# Editing an antibody against a bacterial MOSC domain

The surface this antibody covers combines a helical stretch, where a leucine and a lysine sit close together, with neighboring loops that carry arginines. It belongs to a bacterial MOSC domain-containing protein. Every structure and binding verdict here comes from computation, and none from experiment.

The target sequence: MQEQERAEITIEKGITGDLRGSQAGRQITILCESSWQNTCDEVNTELPWTTRRVNLLVDGVEFGEGDVGKTIRIGEVRLEITQETYPCSLMDKQHQGLRDALTPKWRGGVCCNVLSAGSIQVGDRVEID

The starting antibody Fv: VH: QVQLRESGPGLVKPSQTLSLTCTVSGDSVNKGGVIWNWIRQRPGRGLEWIGYILNGKFINYNPSLRSRIAISLETAKNQLSLRLSSVSAADTAIYYCARETLIIREEESTLLIEFWGQGTLVTVSS VL: DIQMTQSPSSLSASVGDRVTITCRASHNIRNDLNWYQQKPGKAPKLLIYAASNLQSGVPSRFSGSGSRTDFTLTISSLQPEDFAAYYCQQNDSRSDTFGQGTRLEIK

Predicted starting complex, target first:
């Protein structure tokens, strides 16, 4: 997984170039920086956030069950939260205990549908509702 | 279209190091999210997992073999390698390389081994 | 260090029979269990993944069930090409552990 400074987001395919972006309900996956940091603290290691294999890392927000159906706004882009992003055994293949540490409090992130398209880049403001 | 092919010596003497390579075509050994495995099968026995390498840096080995195994990637040649030191007759087996991959499902993803090499027999004998 | 135990170790059956093979994990492995078929002289072939999902191209007479620690592979009506060895494999932990295998022979 490689980090990128900007991305194009489309209604039909999510992030341009992402093979997973056509899947309804999980076009975009988002990880919160605080959730990743808390996860790494619990397993006593420092891993790059790309270990999680999600599309976007965001700061200044956190997600939970009550956020399903809410809209995330990034510039012109609108994303609807559909469900949590469940961790799988690939996490433990990278670090013992990582799957369990990602499970509580939706630390694994959220899945979204794209409601409106646009460009995003590192540093854009992220707001819910 | 992904193909895996093991190669190496068919005969190794006791106490020497067994060295095998797995040449990958139709895919990159440096591809993220893919786990490269070595698995062997001793005569008349079942499948025995040897170890894996993930993303060129996350490695795990079968505890019973750990002190004797080294698995690595040679990205310039698109190869996976296995070294097993201090071999004995108990290491005579067919050796497989295999690609384990993530399959994305609606609620959760899962891992499975979808591509196997044909296997190569290594005999340990004087 | 999850251990996988298959039963039976060998089984004789006739074409048309219904066959079940079981696999037990020493720890809860959720549904992280795959089934493979291996014919003599060939590499293993994936049949079932995530306990119950049929791999593309595998005949529908194969099915899998179970969760946590107890899993079953079922062949509803044996065909001549189904006489082979069968292996379960867990991938819930950092180790990819196989069961010891079940050899299915013609009666």
């Amino acid at each position: 997984m490689q980090e990128q400074e900007r991305a194009e987001i489309t209604i039909e395919k999510g992030i341009t170039g992402d093979l997973r972006g056509s899947q309804a309900g999980r076009q975009i996956t988002i990880l919160c920086e605080s959730s990743w940091q808390n996860t790494c603290d619990e397993v006593n290691t420092e891993l790059p956030w790309t270990t999680r294999r999600v599309n976007l890392l965001v700061d200044g927000v956190e997600f939970g069950e009550g956020d399903v159906g809410k809209t995330i706004r990034i510039g012109e882009v609108r994303l609807e939260i559909t469900q949590e992003t469940y961790p799988c055994s690939l996490m433990d293949k990278q670090h013992q205990g990582l799957r369990d540490a990602l499970t509580p409090k939706w630390r694994g992130g959220v899945c979204c549908n794209v409601l409106s398209a646009g460009s995003i880049q590192v540093g854009d403001r992220v707001e819910i509702d | 279209q992904v193909q895996l092919r093991e190669s190496g010596p068919g005969l190794v003497k006791p106490s020497q190091t067994l060295s095998l390579t797995c040449t990958v075509s139709g895919d990159s050994v440096n591809k993220g999210g893919v786990i490269w495995n070595w698995i062997r099968q001793r005569p008349g026995r079942g499948l025995e997992w040897i170890g894996y390498i993930l993303n060129g840096k996350f490695i795990n080995y079968n505890p019973s073999l750990r002190s004797r195994i080294a698995i690595s990637l040679e990205t310039a040649k698109n190869q996976l390698s296995l070294r097993l030191s201090s071999v004995s007759a108990a290491d005579t087996a067919i050796y497989y390389c295999a690609r384990e991959t993530l399959i994305i499902r609606e609620e959760e993803s899962t891992l499975l081994i979808e591509f196997w090499g044909q296997g190569t027999l290594v005999t340990v004998s004087s | 260090d999850i251990q996988m135990t298959q039963s039976p170790s060998s089984l004789s059956a006739s074409v048309g029979d219904r066959v079940t093979i079981t696999c037990r994990a020493s720890h809860n492995i959720r549904n992280d269990l795959n089934w493979y078929q291996q014919k003599p002289g060939k590499a293993p072939k994936l049949l079932i993944y995530a306990a119950s999902n049929l791999q593309s191209g595998v005949p529908s007479r194969f099915s899998g069930s179970g969760s946590r620690t107890d899993f079953t592979l079922t062949i509803s009506s044996l065909q001549p090409e189904d006489f082979a060895a069968y292996y379960c494999q867990q991938n819930d932990s950092r180790s990819d552990t196989f069961g010891q295998g079940t050899r299915l022979e013609i009666k």

H: and L: mark the antibody's heavy and light chains, each numbered sequentially, and residues without a prefix belong to the target. Each step edits the parent sequence, meaning the best design so far, and is compared with it.

1. Would D to N at position L:96 be preferred over the parent sequence? No, neither is predicted to bind better, so the parent stays. In CDR-L3, L:D96 forms a salt bridge with K93, and asparagine replaces it with a hydrogen bond. A neutral partner for the lysine seems sufficient here.

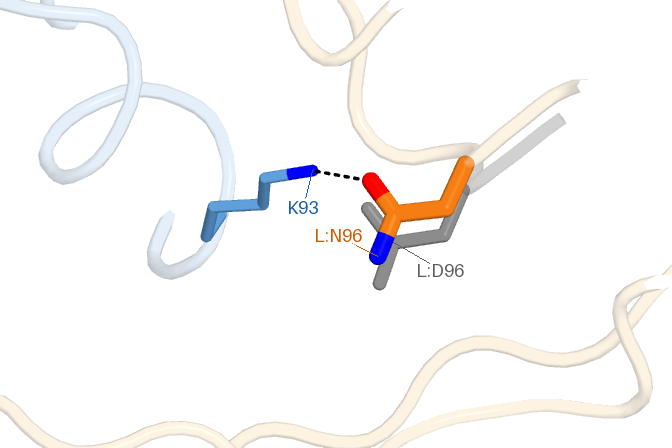
D to N at position L:96 beside K93, with the old side chain in gray, the new one in orange and target residues in blue. Each close-up shows one of several predicted models, with close polar atoms joined by dashes; only those that persist from model to model count as bonds in the text.

2. True or false: E to Y at position H:107 leaves binding about the same? True, the predictions are about equal, and the edit is set aside. This CDR-H3 glutamate only grazes R26 and Y86. Tyrosine rests against Q83 instead, a contact that apparently adds little.

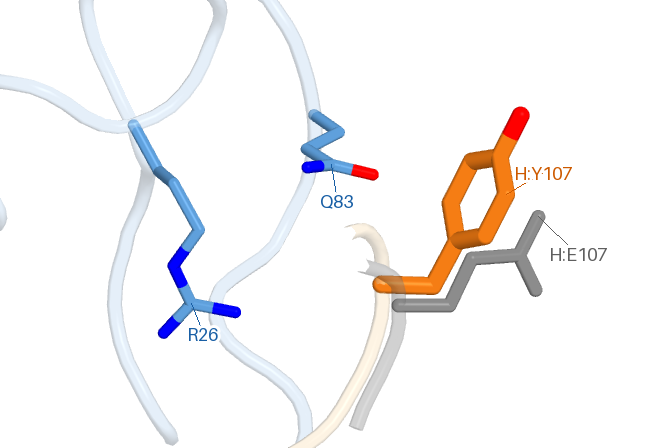
E to Y at position H:107, with R26 and Q83.

3. If we introduce L to K at position H:102, does binding go down? No, predicted binding holds steady, and the parent stays. The CDR-H3 leucine brushes C88 and L90. Lysine packs against C88 but brings its positive charge near the target's R52, while H:I104 loses R20 and H:R105 loses its backbone hydrogen bond to R26. The contacts don't explain why this costs so little.

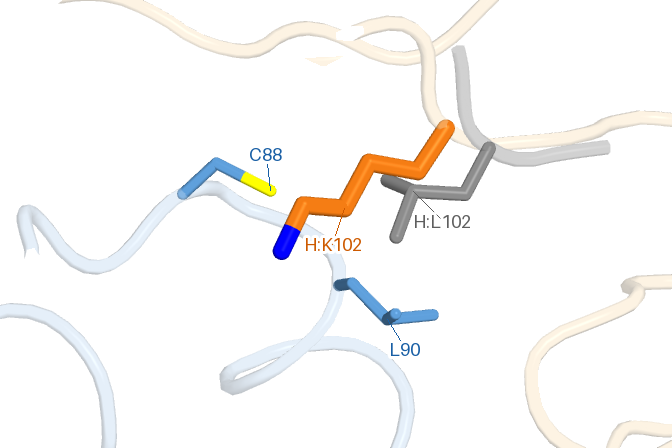
L to K at position H:102, with C88 and L90.

4. Would you expect N to D at position H:55 to help? Yes, it is predicted to help, and the variant becomes the parent sequence. The CDR-H2 asparagine makes only glancing contact with Q94, whereas aspartate forms a salt bridge with R53. The two side chains are nearly the same shape, so the new charge pairing is the likely source of the gain.

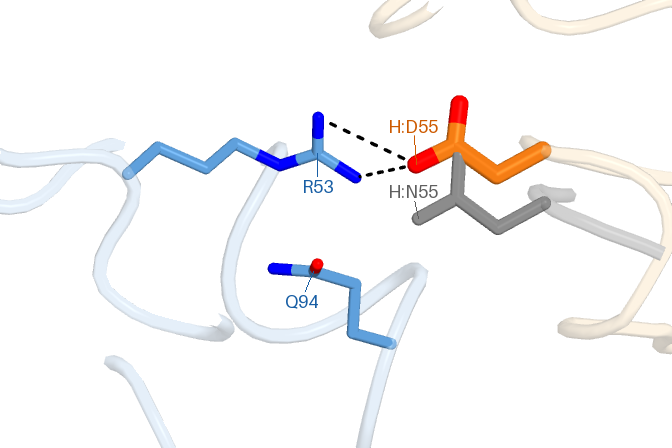
N to D at position H:55, with R53 and Q94.

5. Would S to D at position H:109 be preferred over the parent sequence? Yes, it is predicted to bind better and is carried forward. In the current parent, this CDR-H3 serine scarcely reaches C88. Aspartate forms salt bridges with both R20 and R26. Nearby, H:I104 picks up L19, while H:E107 and H:E108 gain backbone hydrogen bonds to Q83 and R26, respectively. An acid between two arginines plausibly settles the whole loop against the target.

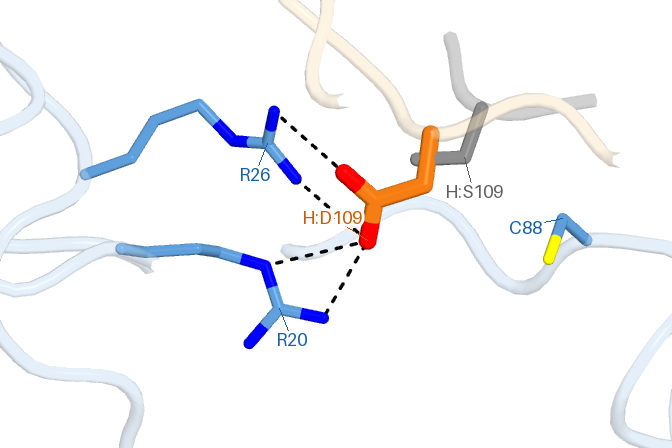
S to D at position H:109, with R20, R26 and C88.

6. True or false: I to F at position H:35 leaves binding about the same? False, the variant is predicted to bind worse and is dropped. Both side chains pack against L90 and K93 from CDR-H1. With phenylalanine, however, H:L54 loses those same two residues and H:L111 loses S89. The larger ring probably crowds its neighbors off the helix.

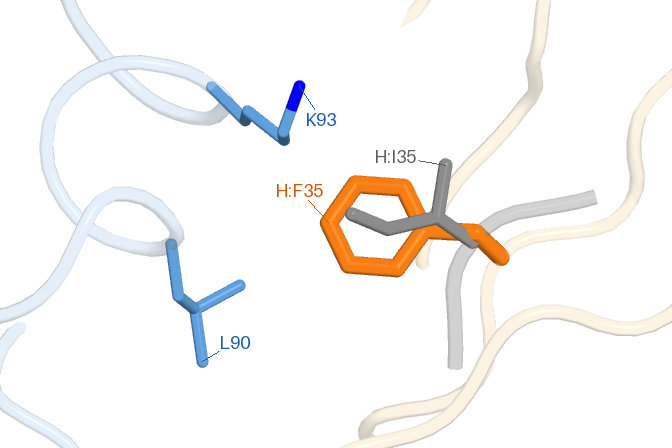
I to F at position H:35, with L90 and K93.

7. If we introduce I to P at position H:104, does binding go down? No, it holds steady in the prediction, and the parent is retained. Isoleucine in CDR-H3 lies against L19, R20 and Q23, and proline keeps only L19. A new backbone hydrogen bond from H:R105 to Q23 may offset the lost packing.

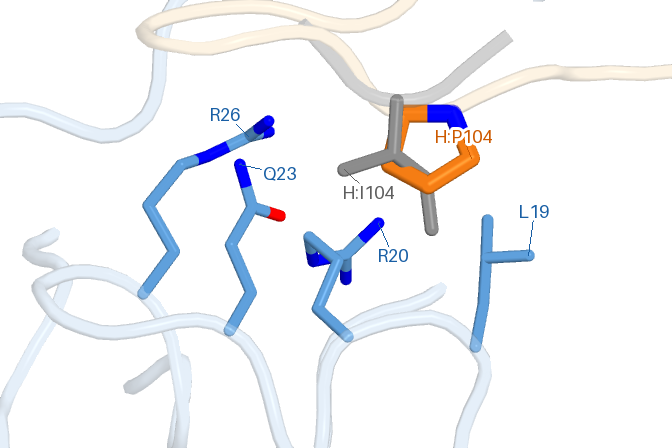
I to P at position H:104, with L19, R20, Q23 and R26.

8. Would you expect R to K at position H:105, R to I at position L:30 and S to R at position L:93 to help together? No, they are predicted to hinder engagement and are discarded. H:105 and L:93 keep their backbone hydrogen bonds to R26 and K93. In CDR-L1, L:R30 has a salt bridge with D100 and packs against R99 despite their like charges, whereas isoleucine just skims R99. H:E107 and H:E108 also lose their backbone hydrogen bonds. The missing D100 bridge is a reasonable suspect, but no edit is tested alone.

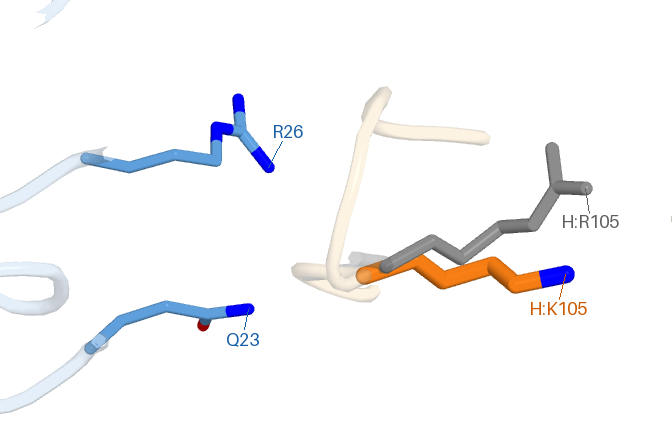
R to K at position H:105, with Q23 and R26.

9. Would a variant with D to Q at position H:109, N to D at position L:91 and D to E at position L:92 be preferred? No, the parent sequence is predicted to bind better and stays. The two CDR-L3 edits preserve a backbone hydrogen bond to S89 and a salt bridge with R99. Glutamine at H:109 trades both arginine bridges for packing on C88, and H:L102, H:I104 and H:R105 each lose a contact. Removing that acid would fit the lesson of step 5, though the light-chain edits may also contribute.

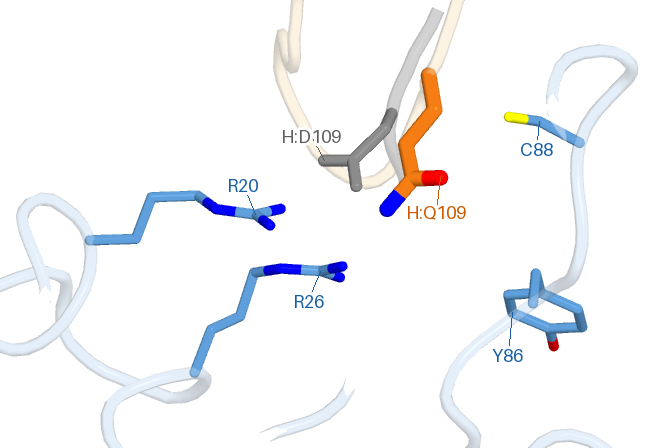
D to Q at position H:109, with R20, R26, Y86 and C88.

10. True or false: combining L to N at position H:54, L to W at position H:111 and R to D at position L:94 leaves binding about the same? False, predicted binding is far worse, and the parent stays. In the parent, both leucines pack against L90 and K93, H:L111 also touches S89, and L:R94 lies against D92 and Q96. The variant cannot be placed reliably on the target, so its contacts are unknown. Making one leucine polar and the other bulky could disrupt the fit around L90, and the new acid could repel D92, but these effects cannot be separated.

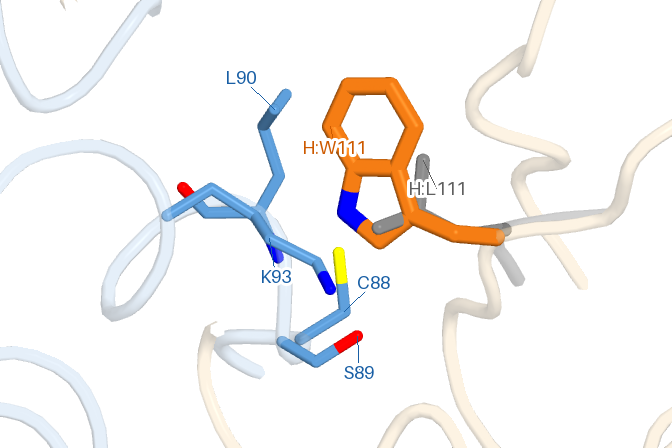
L to W at position H:111, with the variant laid onto the earlier design's pose beside C88, S89, L90 and K93.

11. If we introduce R to G at position L:94, does binding go down? No, modelled binding is about level, and the parent is unchanged. Glycine gives up this CDR-L3 arginine's packing on D92 and Q96, leaving faint contact with D92 and K93. The long side chain seems dispensable, so its loss alone is unlikely to explain step 10.

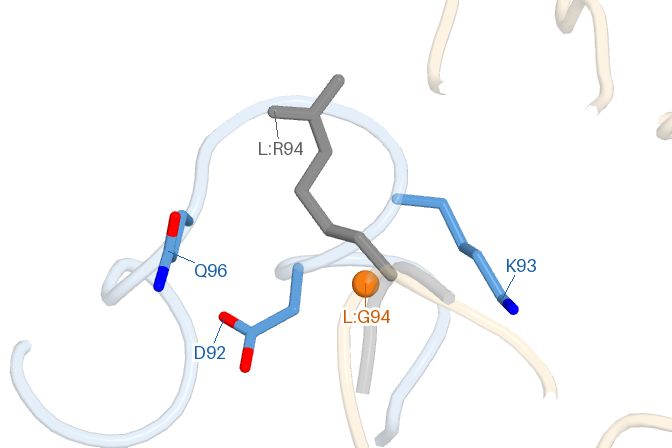
R to G at position L:94, with D92, K93 and Q96.

12. Would you expect I to Y at position H:35 to help? No, it is predicted to hinder engagement severely and is rejected. Tyrosine still packs against L90 and K93, but H:E108 loses its backbone hydrogen bond to R26 and L:R94 loses D92. As with phenylalanine, an aromatic ring appears too large here. The added hydroxyl may be harder still to accommodate, although the contacts don't account for the size of the drop.

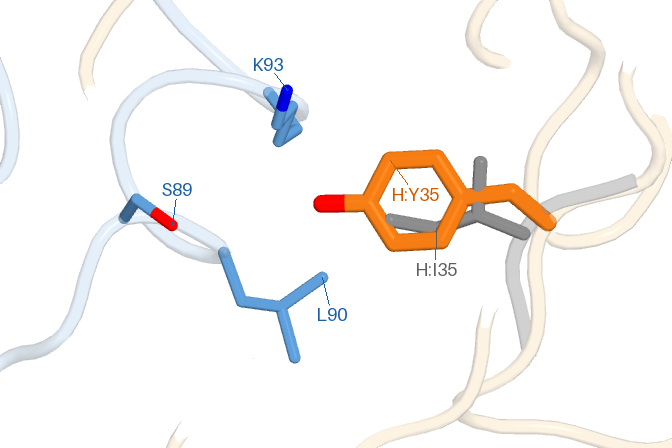
I to Y at position H:35, with S89, L90 and K93.

13. Would E to Y at position H:107 be preferred now that the parent sequence carries H:D55 and H:D109? No, neither is predicted to bind better, so glutamate stays. Both residues make a backbone hydrogen bond to Q83. Either side chain leaves that backbone available, which probably explains the tie.

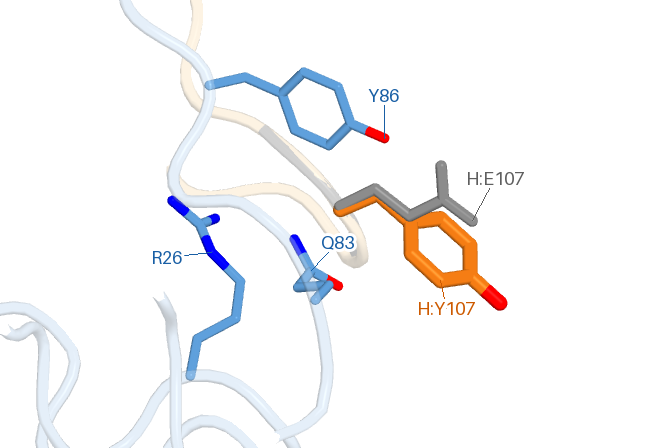
E to Y at position H:107, with R26, Q83 and Y86.

14. True or false: combining Y to D at position H:52, I to W at position H:104 and E to K at position H:108 leaves binding about the same? False, the variant is predicted to bind better and becomes the parent sequence. In CDR-H2, aspartate keeps the tyrosine's packing on K93 and swaps a hydrogen bond to that lysine's backbone for a salt bridge. H:N60 now packs against K93 and bonds to its backbone, while H:L54 loses contact with it. Tryptophan covers Q23, R26 and Q83, where isoleucine covers L19, R20 and Q23. H:K108 keeps Y86, but H:105, H:108 and H:109 all lose their bonds to R26. The new salt bridge and broad ring may outweigh those losses, though no single edit can take the credit.

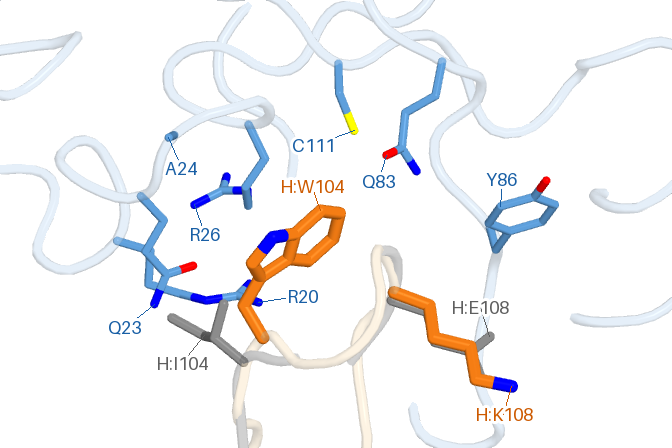
I to W at position H:104 and E to K at position H:108, with R20, Q23, A24, R26, Q83, Y86 and C111.

15. If we introduce D to Y at position L:96, does binding go down? No, predicted binding holds steady, and the parent stays. Tyrosine packs against K93 in place of the aspartate's salt bridge. H:D52 stops packing on that lysine but retains its own bridge. Together with step 1, this suggests that L:96 needs no charge.

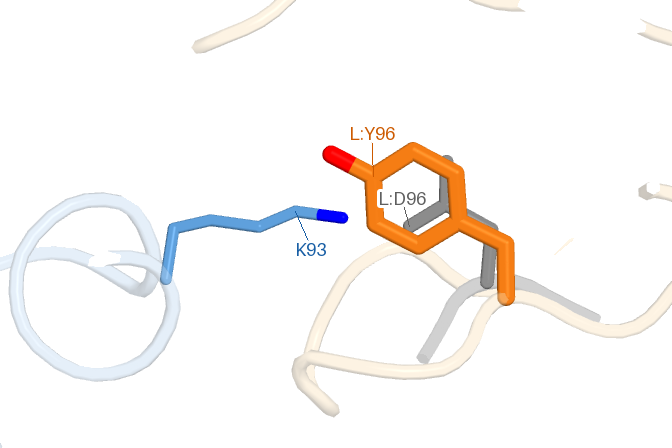
D to Y at position L:96, with K93.

The best design overall comes from step 14. It carries H:D52, H:D55, H:W104, H:K108 and H:D109 with an unchanged light chain. Its interface is modelled with confidence, and it is predicted to bind far better than the starting antibody.

The final sequence: VH: QVQLRESGPGLVKPSQTLSLTCTVSGDSVNKGGVIWNWIRQRPGRGLEWIGDILDGKFINYNPSLRSRIAISLETAKNQLSLRLSSVSAADTAIYYCARETLIWREEKDTLLIEFWGQGTLVTVSS VL: DIQMTQSPSSLSASVGDRVTITCRASHNIRNDLNWYQQKPGKAPKLLIYAASNLQSGVPSRFSGSGSRTDFTLTISSLQPEDFAAYYCQQNDSRSDTFGQGTRLEIK

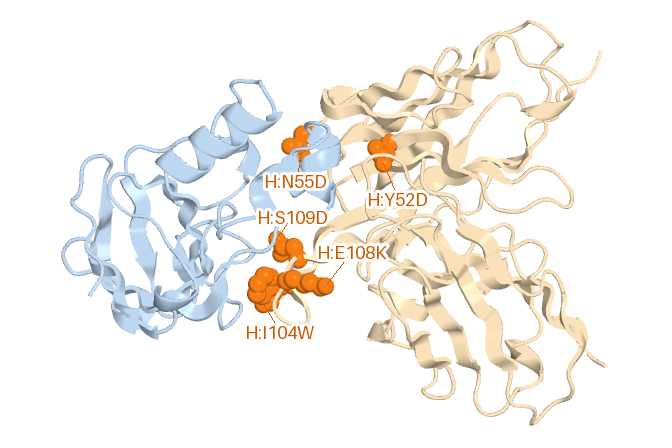
The whole final complex, with the target in pale blue, the binder in pale orange and side chains that differ from the start as orange spheres.

So what does this target want? The predictions favor acids placed against its loop arginines: H:D55 at R53 and H:D109 at R20 each help as single edits. Around L90 and K93, they favor aliphatic packing from H:I35, alongside H:L54 and H:L111. H:D52 at K93 and H:W104 across Q23, R26 and Q83 are favored as part of a combination with H:K108. The light chain holds the far end of the site, with L:D32 and L:D92 pairing with R99 and L:R30 with D100.

H:102, H:107, L:94 and L:96 tolerate the single edits tried, as does H:104. The clearest thing to avoid is an aromatic ring at H:35. With less certainty, because the evidence comes from combined edits, the predictions also argue against removing the charge at H:109 or L:30, or replacing the two leucines beside L90 with polar or bulky side chains.